The site considered here, on the helices of an Hpt domain-containing protein from a Pseudomonadota bacterium, sets carboxylates and arginines beside a patch of aliphatic side chains. A nanobody must cover the nonpolar surface without leaving the neighbouring charges stripped of water and short of partners. All structures and binding effects described are model predictions, and experiments might show something different.

The target sequence is: MEVAMALPRSHNVVEVSEATKKRYLKNLAEQILNLRRAMEKSDFATVREICHRVRGSASLFGLRDLGDACRETEEACLENKPEGIVQGFQVIEVIVSRNSGHAEA

The starting nanobody is: QVQLVESGGGSVQAGGSLRLSCAASGSTSRLYALGWFRQAPGKEREGVAALTRIVSSTYYADSVKGRFTVSLDNAKNTVYLQMNSLKPEDTALYYCAATTSMNLGKFKPENVAYWGQGTQVTVSA

A model of the two together, with the target as the first chain:
Amino acid sequence: MEVAMALPRSHNVVEVSEATKKRYLKNLAEQILNLRRAMEKSDFATVREICHRVRGSASLFGLRDLGDACRETEEACLENKPEGIVQGFQVIEVIVSRNSGHAEA
Amino acid sequence: QVQLVESGGGSVQAGGSLRLSCAASGSTSRLYALGWFRQAPGKEREGVAALTRIVSSTYYADSVKGRFTVSLDNAKNTVYLQMNSLKPEDTALYYCAATTSMNLGKFKPENVAYWGQGTQVTVSA
């Protein structure tokens, strides 16, 4: 559900603080570890659940590509398509790795 | 709202090379796979080559493997097709295409979100 084109006061476009985003990224890293563990067990119900949860928060923190990757991975789980699940997980890992590198400063 | 603009088509002798370009403009942040289809006269449109932006996975049709290379310049939102060792059988209208899926298994005509106008490649014997 996207918000359509209200005239912005612009203060909400860059709304999250660096500290809040950094906390989100640390929590995200924990979720990705859990996702990897679920993948290793072929526990695709847990993979779907984690992807659904991360999808719900990713765009709020400016991570639209992560949200889209989680959506596609969740869809592959629902369709019982293991190759799509593996591919989606690989994309998720790359996205999170790139964003974790920014948090070190 | 996305626009794909191809360039680089033309006529060349067999054994020659051409480089196609496709510049994407507009709301391009969700174009997760870009690539090329082609359609020869009297034939179905077929996938030629594609790649994904995030993982940089590639796909090539068997008929072009080893001769064609797809690449992407993310800063310019431009996908390229380097076509070497061209054959008369490569003669076709080449279309740039983009999908919003990160899965190359979904790089098929029915899943293409945006098409370019096409650029003609003609390879003479």

Residues are numbered sequentially along each chain, without an antibody numbering scheme. Initially, R30 in the nanobody's CDR1 forms a salt bridge with target D68, although it also lies near the like charges of R64 and R71, and Y32 hydrogen-bonds to D68. In CDR2, I54 and V55 cover the target's Q90, V91, V94 and I95. In CDR3, S101 and the backbone of M102 bond to target E72, while N103 rests against Q87. Mutations always refer to the nanobody, and each variant is compared with the parent sequence, the best design up to that point.

The first variant, A33I with M102Y, is predicted to be very harmful. Position 33 makes no stable contact with either side chain. The tyrosine keeps the methionine's contacts with target D68, A69 and V91, trading D65 for E72. So small a rearrangement does not explain the penalty, and the parent is retained.

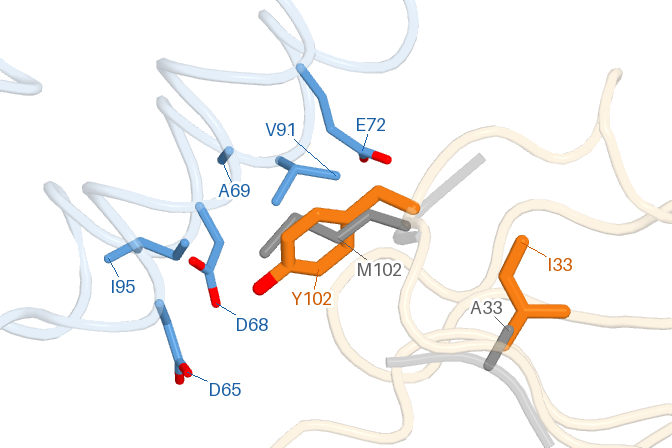
M102Y and A33I near target D65, D68, A69, E72, V91 and I95, with old side chains in gray, new ones in orange and target residues in blue. Throughout, dashed lines are the polar contacts of just the one model drawn; only those that persist from model to model count as bonds in the text.

Combining T52Q with S101T is predicted to be helpful. Q52 just reaches target V91, whereas T101 only grazes E72, to which the serine was hydrogen-bonded. The gains appear nearby: V55 meets target V94, and M102 and the N103 backbone engage E72. The loops may settle more closely, though neither mutation can be credited alone. Both enter the parent sequence.

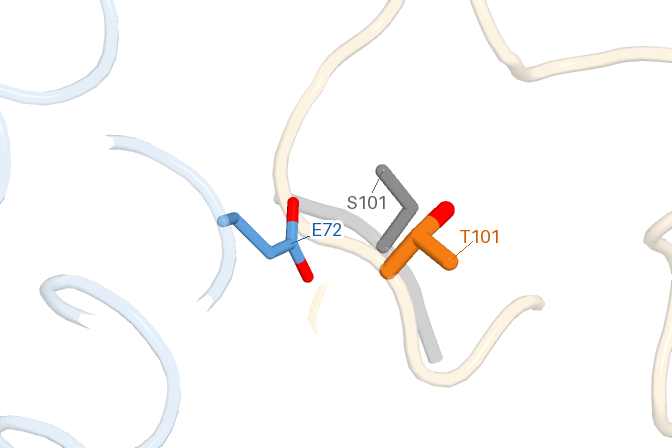
S101T beside target E72.

For I54V, the prediction is harmful. The valine still touches target V91, V94 and I95 and keeps the backbone hydrogen bond to R98, so the contacts offer no clear cause. The parent keeps its isoleucine.

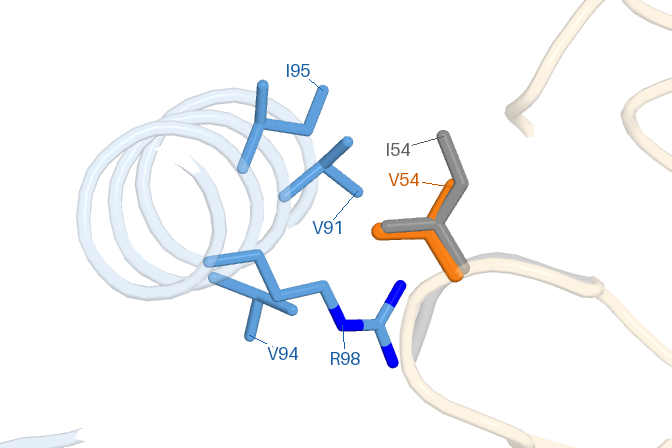
I54V with target V91, V94, I95 and R98.

A33I, I54V and M102Y together are also predicted to be harmful. Y102 hydrogen-bonds to the backbone of target D65 and T101 bonds to E72, but V54 loses both I95 and the bond to R98. The weaker CDR2 attachment may outweigh the new polar contacts, and the variant is set aside.

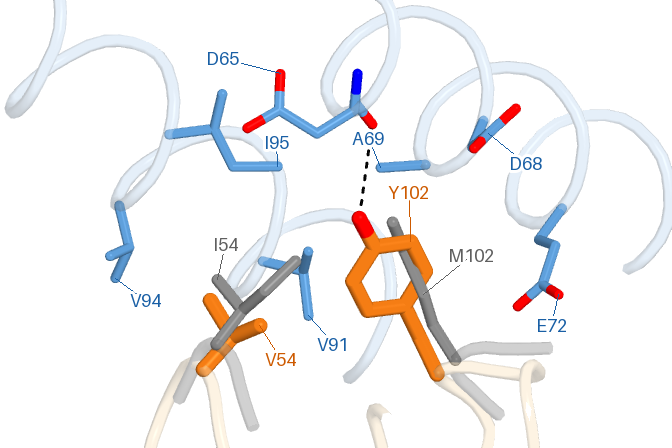
M102Y and I54V among target D65, D68, A69, E72, V91, V94 and I95.

The combination of Y32F, A33I and M102Y is predicted to be helpful. Without its hydroxyl, residue 32 gives up the hydrogen bond to target D68 and extends onto nonpolar A69, V91 and I95. Y102 leaves the aspartates contacted by the methionine and lies along G84, Q87 and G88, bonding to T73 and the G84 backbone. Glycines leave room for a flat ring to approach a helix closely. Since A33I and M102Y were unfavourable in both earlier combinations, the two rings plausibly work as a pair. All three mutations are carried forward.

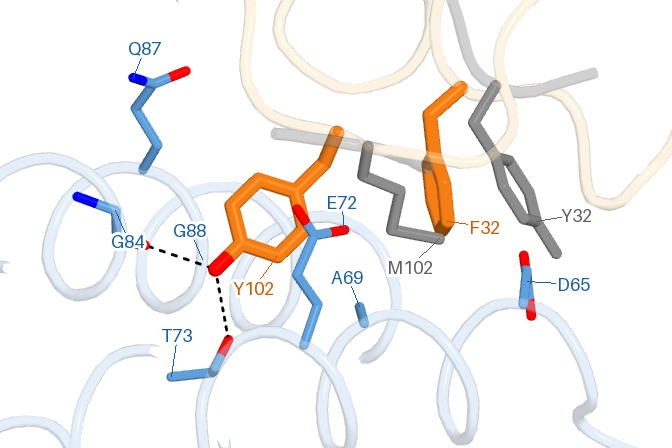
M102Y and Y32F with target D65, A69, E72, T73, G84, Q87 and G88.

A strongly harmful effect is predicted for T100P. The threonine only brushes target E72 and the proline has no stable contact, yet F32 loses D65, D68 and A69. Proline restricts the backbone and removes an amide hydrogen, so it may reshape CDR3 and displace the adjacent loop. It is not adopted.

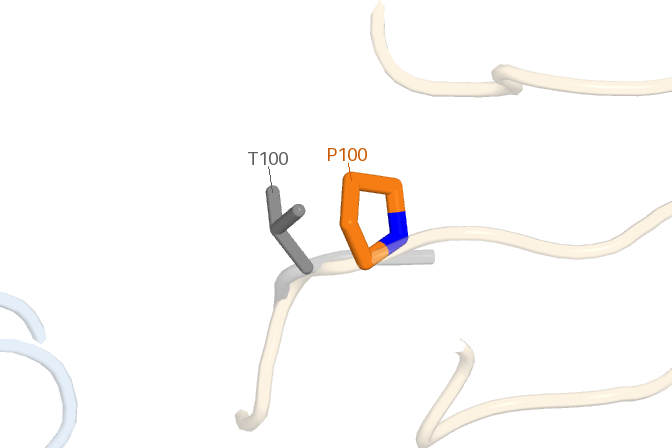
T100P, with no target residue close enough to be drawn.

Pairing I54L with T101S is predicted to be markedly harmful. S101 preserves the hydrogen bond to target E72, but L54 merely skims V91, V94, I95 and R98, losing the backbone bond, and F32 again leaves D65, D68 and A69. Both mutations remove a branch at the beta carbon, which may loosen the loops. The parent stands.

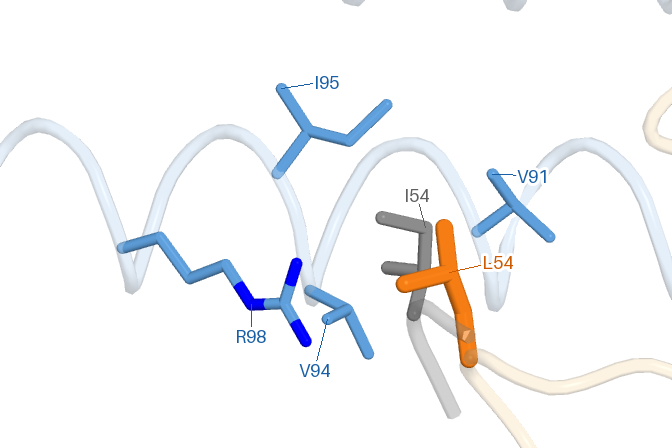
I54L facing target V91, V94, I95 and R98.

Applied to the current parent, I54V is predicted to be helpful. Valine keeps the isoleucine's contacts with target V91 and V94 and its backbone bond to R98, while F32 loses D68. These changes do not account for the gain. One possibility is that, with F32 now covering I95, a smaller neighbour fits better than it did beside Y32. V54 joins the parent, showing that a mutation's effect can reverse with its surroundings.

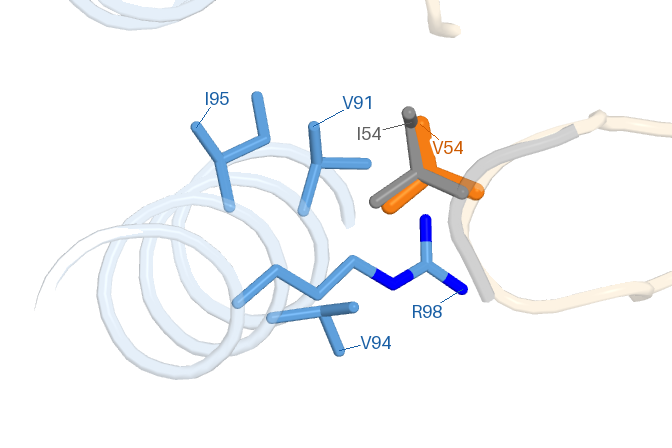
I54V alongside target V91, V94, I95 and R98.

L104F is predicted to be harmless, with no clear benefit. Either residue bonds to target Q87 through its backbone, which probably makes the side chain less important. F32 exchanges I95 for D68, and the parent keeps its leucine.

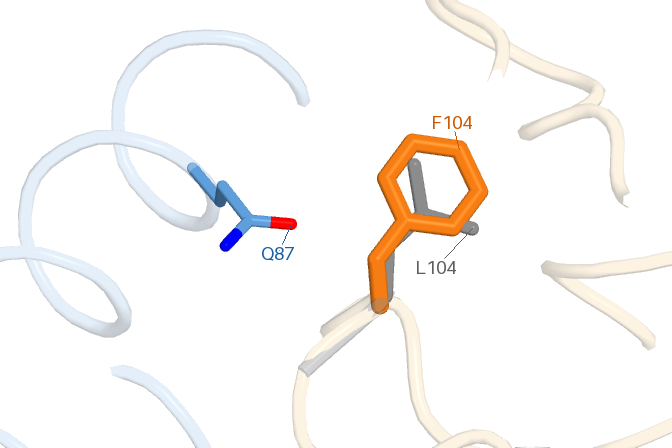
L104F next to target Q87.

The triple mutation F32L, V54Y and G105S is predicted to be severely harmful. No reliable bound arrangement emerges, so new contacts cannot be described. In the parent, F32 and V54 share target V91 and G105 lightly touches Q87. Shrinking one hydrophobic residue while enlarging its partner could spoil their fit, but the cause is unresolved and none is kept.

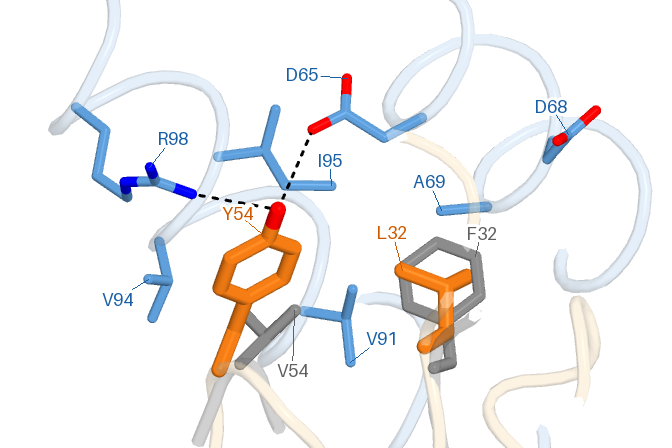
V54Y and F32L with target D65, D68, A69, V91, V94, I95 and R98.

With F32E and Y102F, the predicted effect is again very harmful, and the nanobody's placement is too uncertain to interpret. Glutamate would put a negative charge where the ring met target D65, V91 and I95, while phenylalanine lacks the hydroxyl available to bond with T73. Either could contribute, and both are discarded.

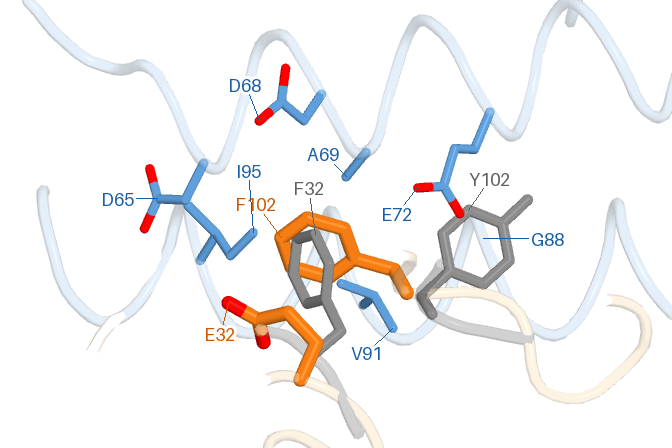
Y102F and F32E near target D65, D68, A69, E72, G88, V91 and I95.

Y102R alone is predicted to be highly harmful. Arginine forms salt bridges with target D65 and E72 but abandons the tyrosine's contacts with A69, T73, G84, Q87, G88 and V91. F32 also loses its hold on the target. Exposed ion pairs seem a poor substitute for a well-seated ring, so Y102 stays.

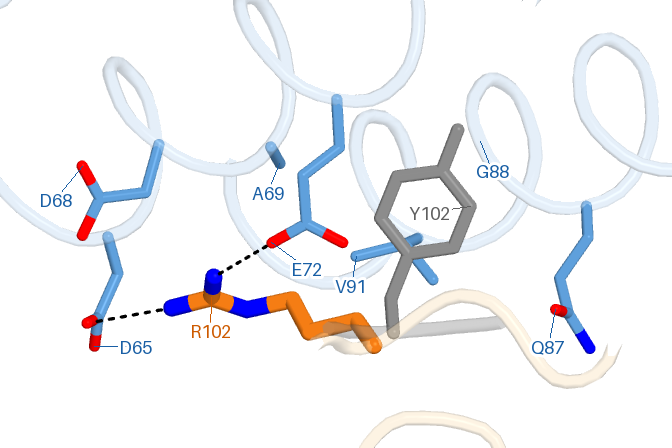
Y102R among target D65, D68, A69, E72, Q87, G88 and V91.

Introducing T101R and N103Q is predicted to be very harmful. R101 pairs with target E72 and E75, and Q103 bonds to E72 in place of Q87. Meanwhile, the nanobody's K106 moves from target E72 to E79, near the like charge of K81, and the backbone bonds from V54 to R98 and L104 to Q87 disappear. The longer side chains may crowd E72 and shift the interface. The parent is unchanged.

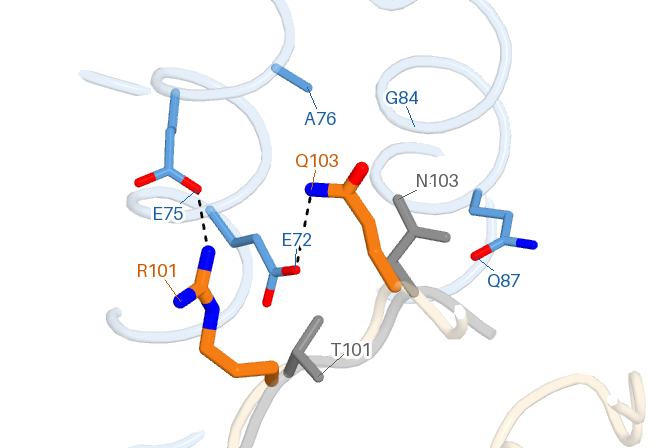
N103Q and T101R with target E72, E75, A76, G84 and Q87.

R30S, V55G and Y102L together carry a strongly harmful prediction. S30 avoids target R64 but reduces the D68 salt bridge to a hydrogen bond. G55 loses Q90 and V91, and L102 retains much of the tyrosine's packing but none of its hydrogen bonds. With losses in every loop, no single mutation can be blamed, and none is retained.

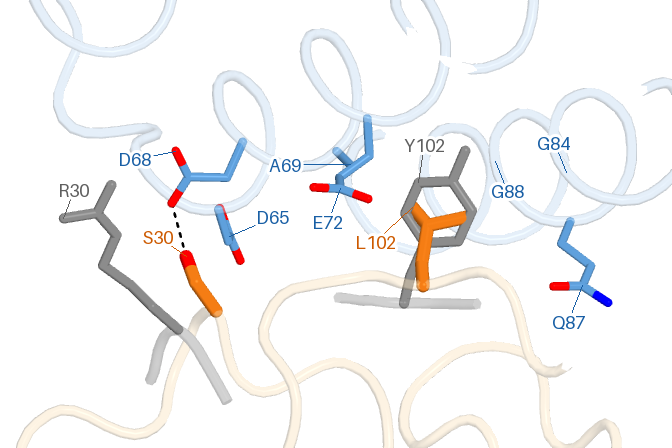
Y102L and R30S near target D65, D68, A69, E72, G84, Q87 and G88.

On its own, T101S is predicted to be very harmful. The hydrogen bond to target E72 survives, but F32 loses V91 and I95, and K106 loses its salt bridge to E72. The threonine's methyl group therefore appears to help position the loops, and T101 remains. This mutation might also account for much of the penalty seen when it accompanied I54L.

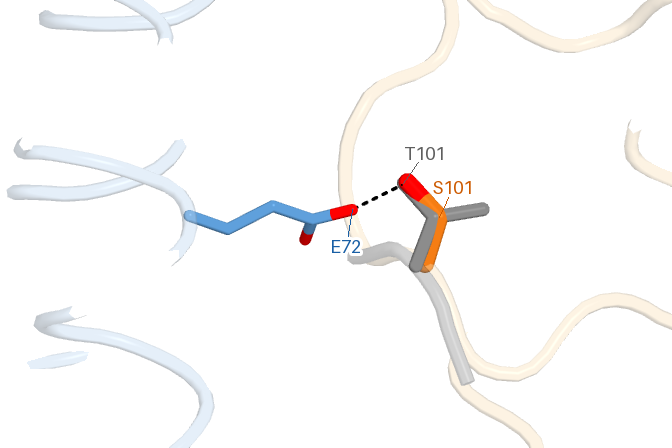
T101S at target E72.

F32L with V55I is predicted to be substantially harmful. I55 contacts target Q90 and V91 just as valine does, whereas L32 makes no lasting contact. The bonds from R30 to D68 and V54 to R98 are also lost. Removal of the ring is the likelier cause, although it is not isolated, and the parent is kept.

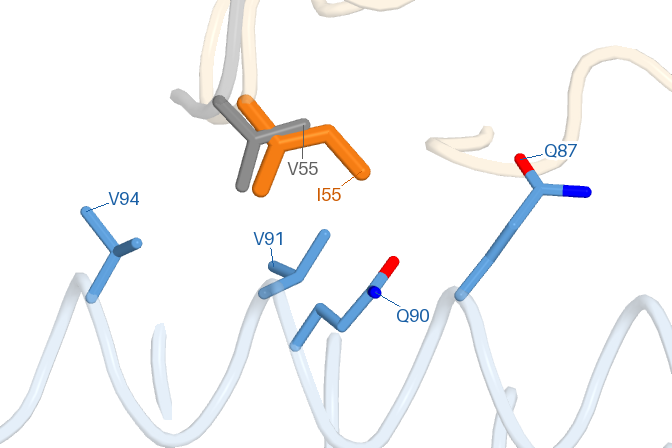
V55I with target Q87, Q90, V91 and V94.

The best design overall carries Y32F, A33I, T52Q, I54V, S101T and M102Y. Its interface is modelled with confidence, and it is predicted to bind far better than the starting nanobody.

Its sequence is: QVQLVESGGGSVQAGGSLRLSCAASGSTSRLFILGWFRQAPGKEREGVAALQRVVSSTYYADSVKGRFTVSLDNAKNTVYLQMNSLKPEDTALYYCAATTTYNLGKFKPENVAYWGQGTQVTVSA

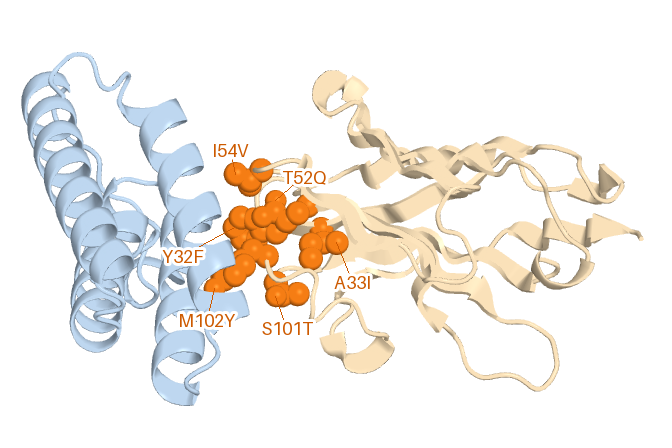
The whole final complex, with the target in pale blue, the nanobody in pale orange and the side chains that differ from the start as orange spheres.

For this target, the predictions favor two aromatic residues acting together: phenylalanine at nanobody position 32 over target V91 and I95, and tyrosine at 102 along G84, Q87 and G88, where it can also bond to T73. With these in place, compact valines suit 54 and 55, covering target Q90, V91 and V94 and preserving the backbone bond to R98. Threonine is preferred to serine at 101, beside target E72. Around this core, R30 and K106 pair with target D68 and E72, and N103 and the L104 backbone bond to Q87, with phenylalanine also tolerated at 104.

The predictions disfavor proline at 100 and arginine at 102 and, on the weaker evidence of combined mutations, leucine or glutamate at 32, leucine or tyrosine at 54, and longer side chains at 101 and 103. Despite the acidic surface, they favor close ring packing and well-placed hydrogen bonds over additional salt bridges gained at their expense.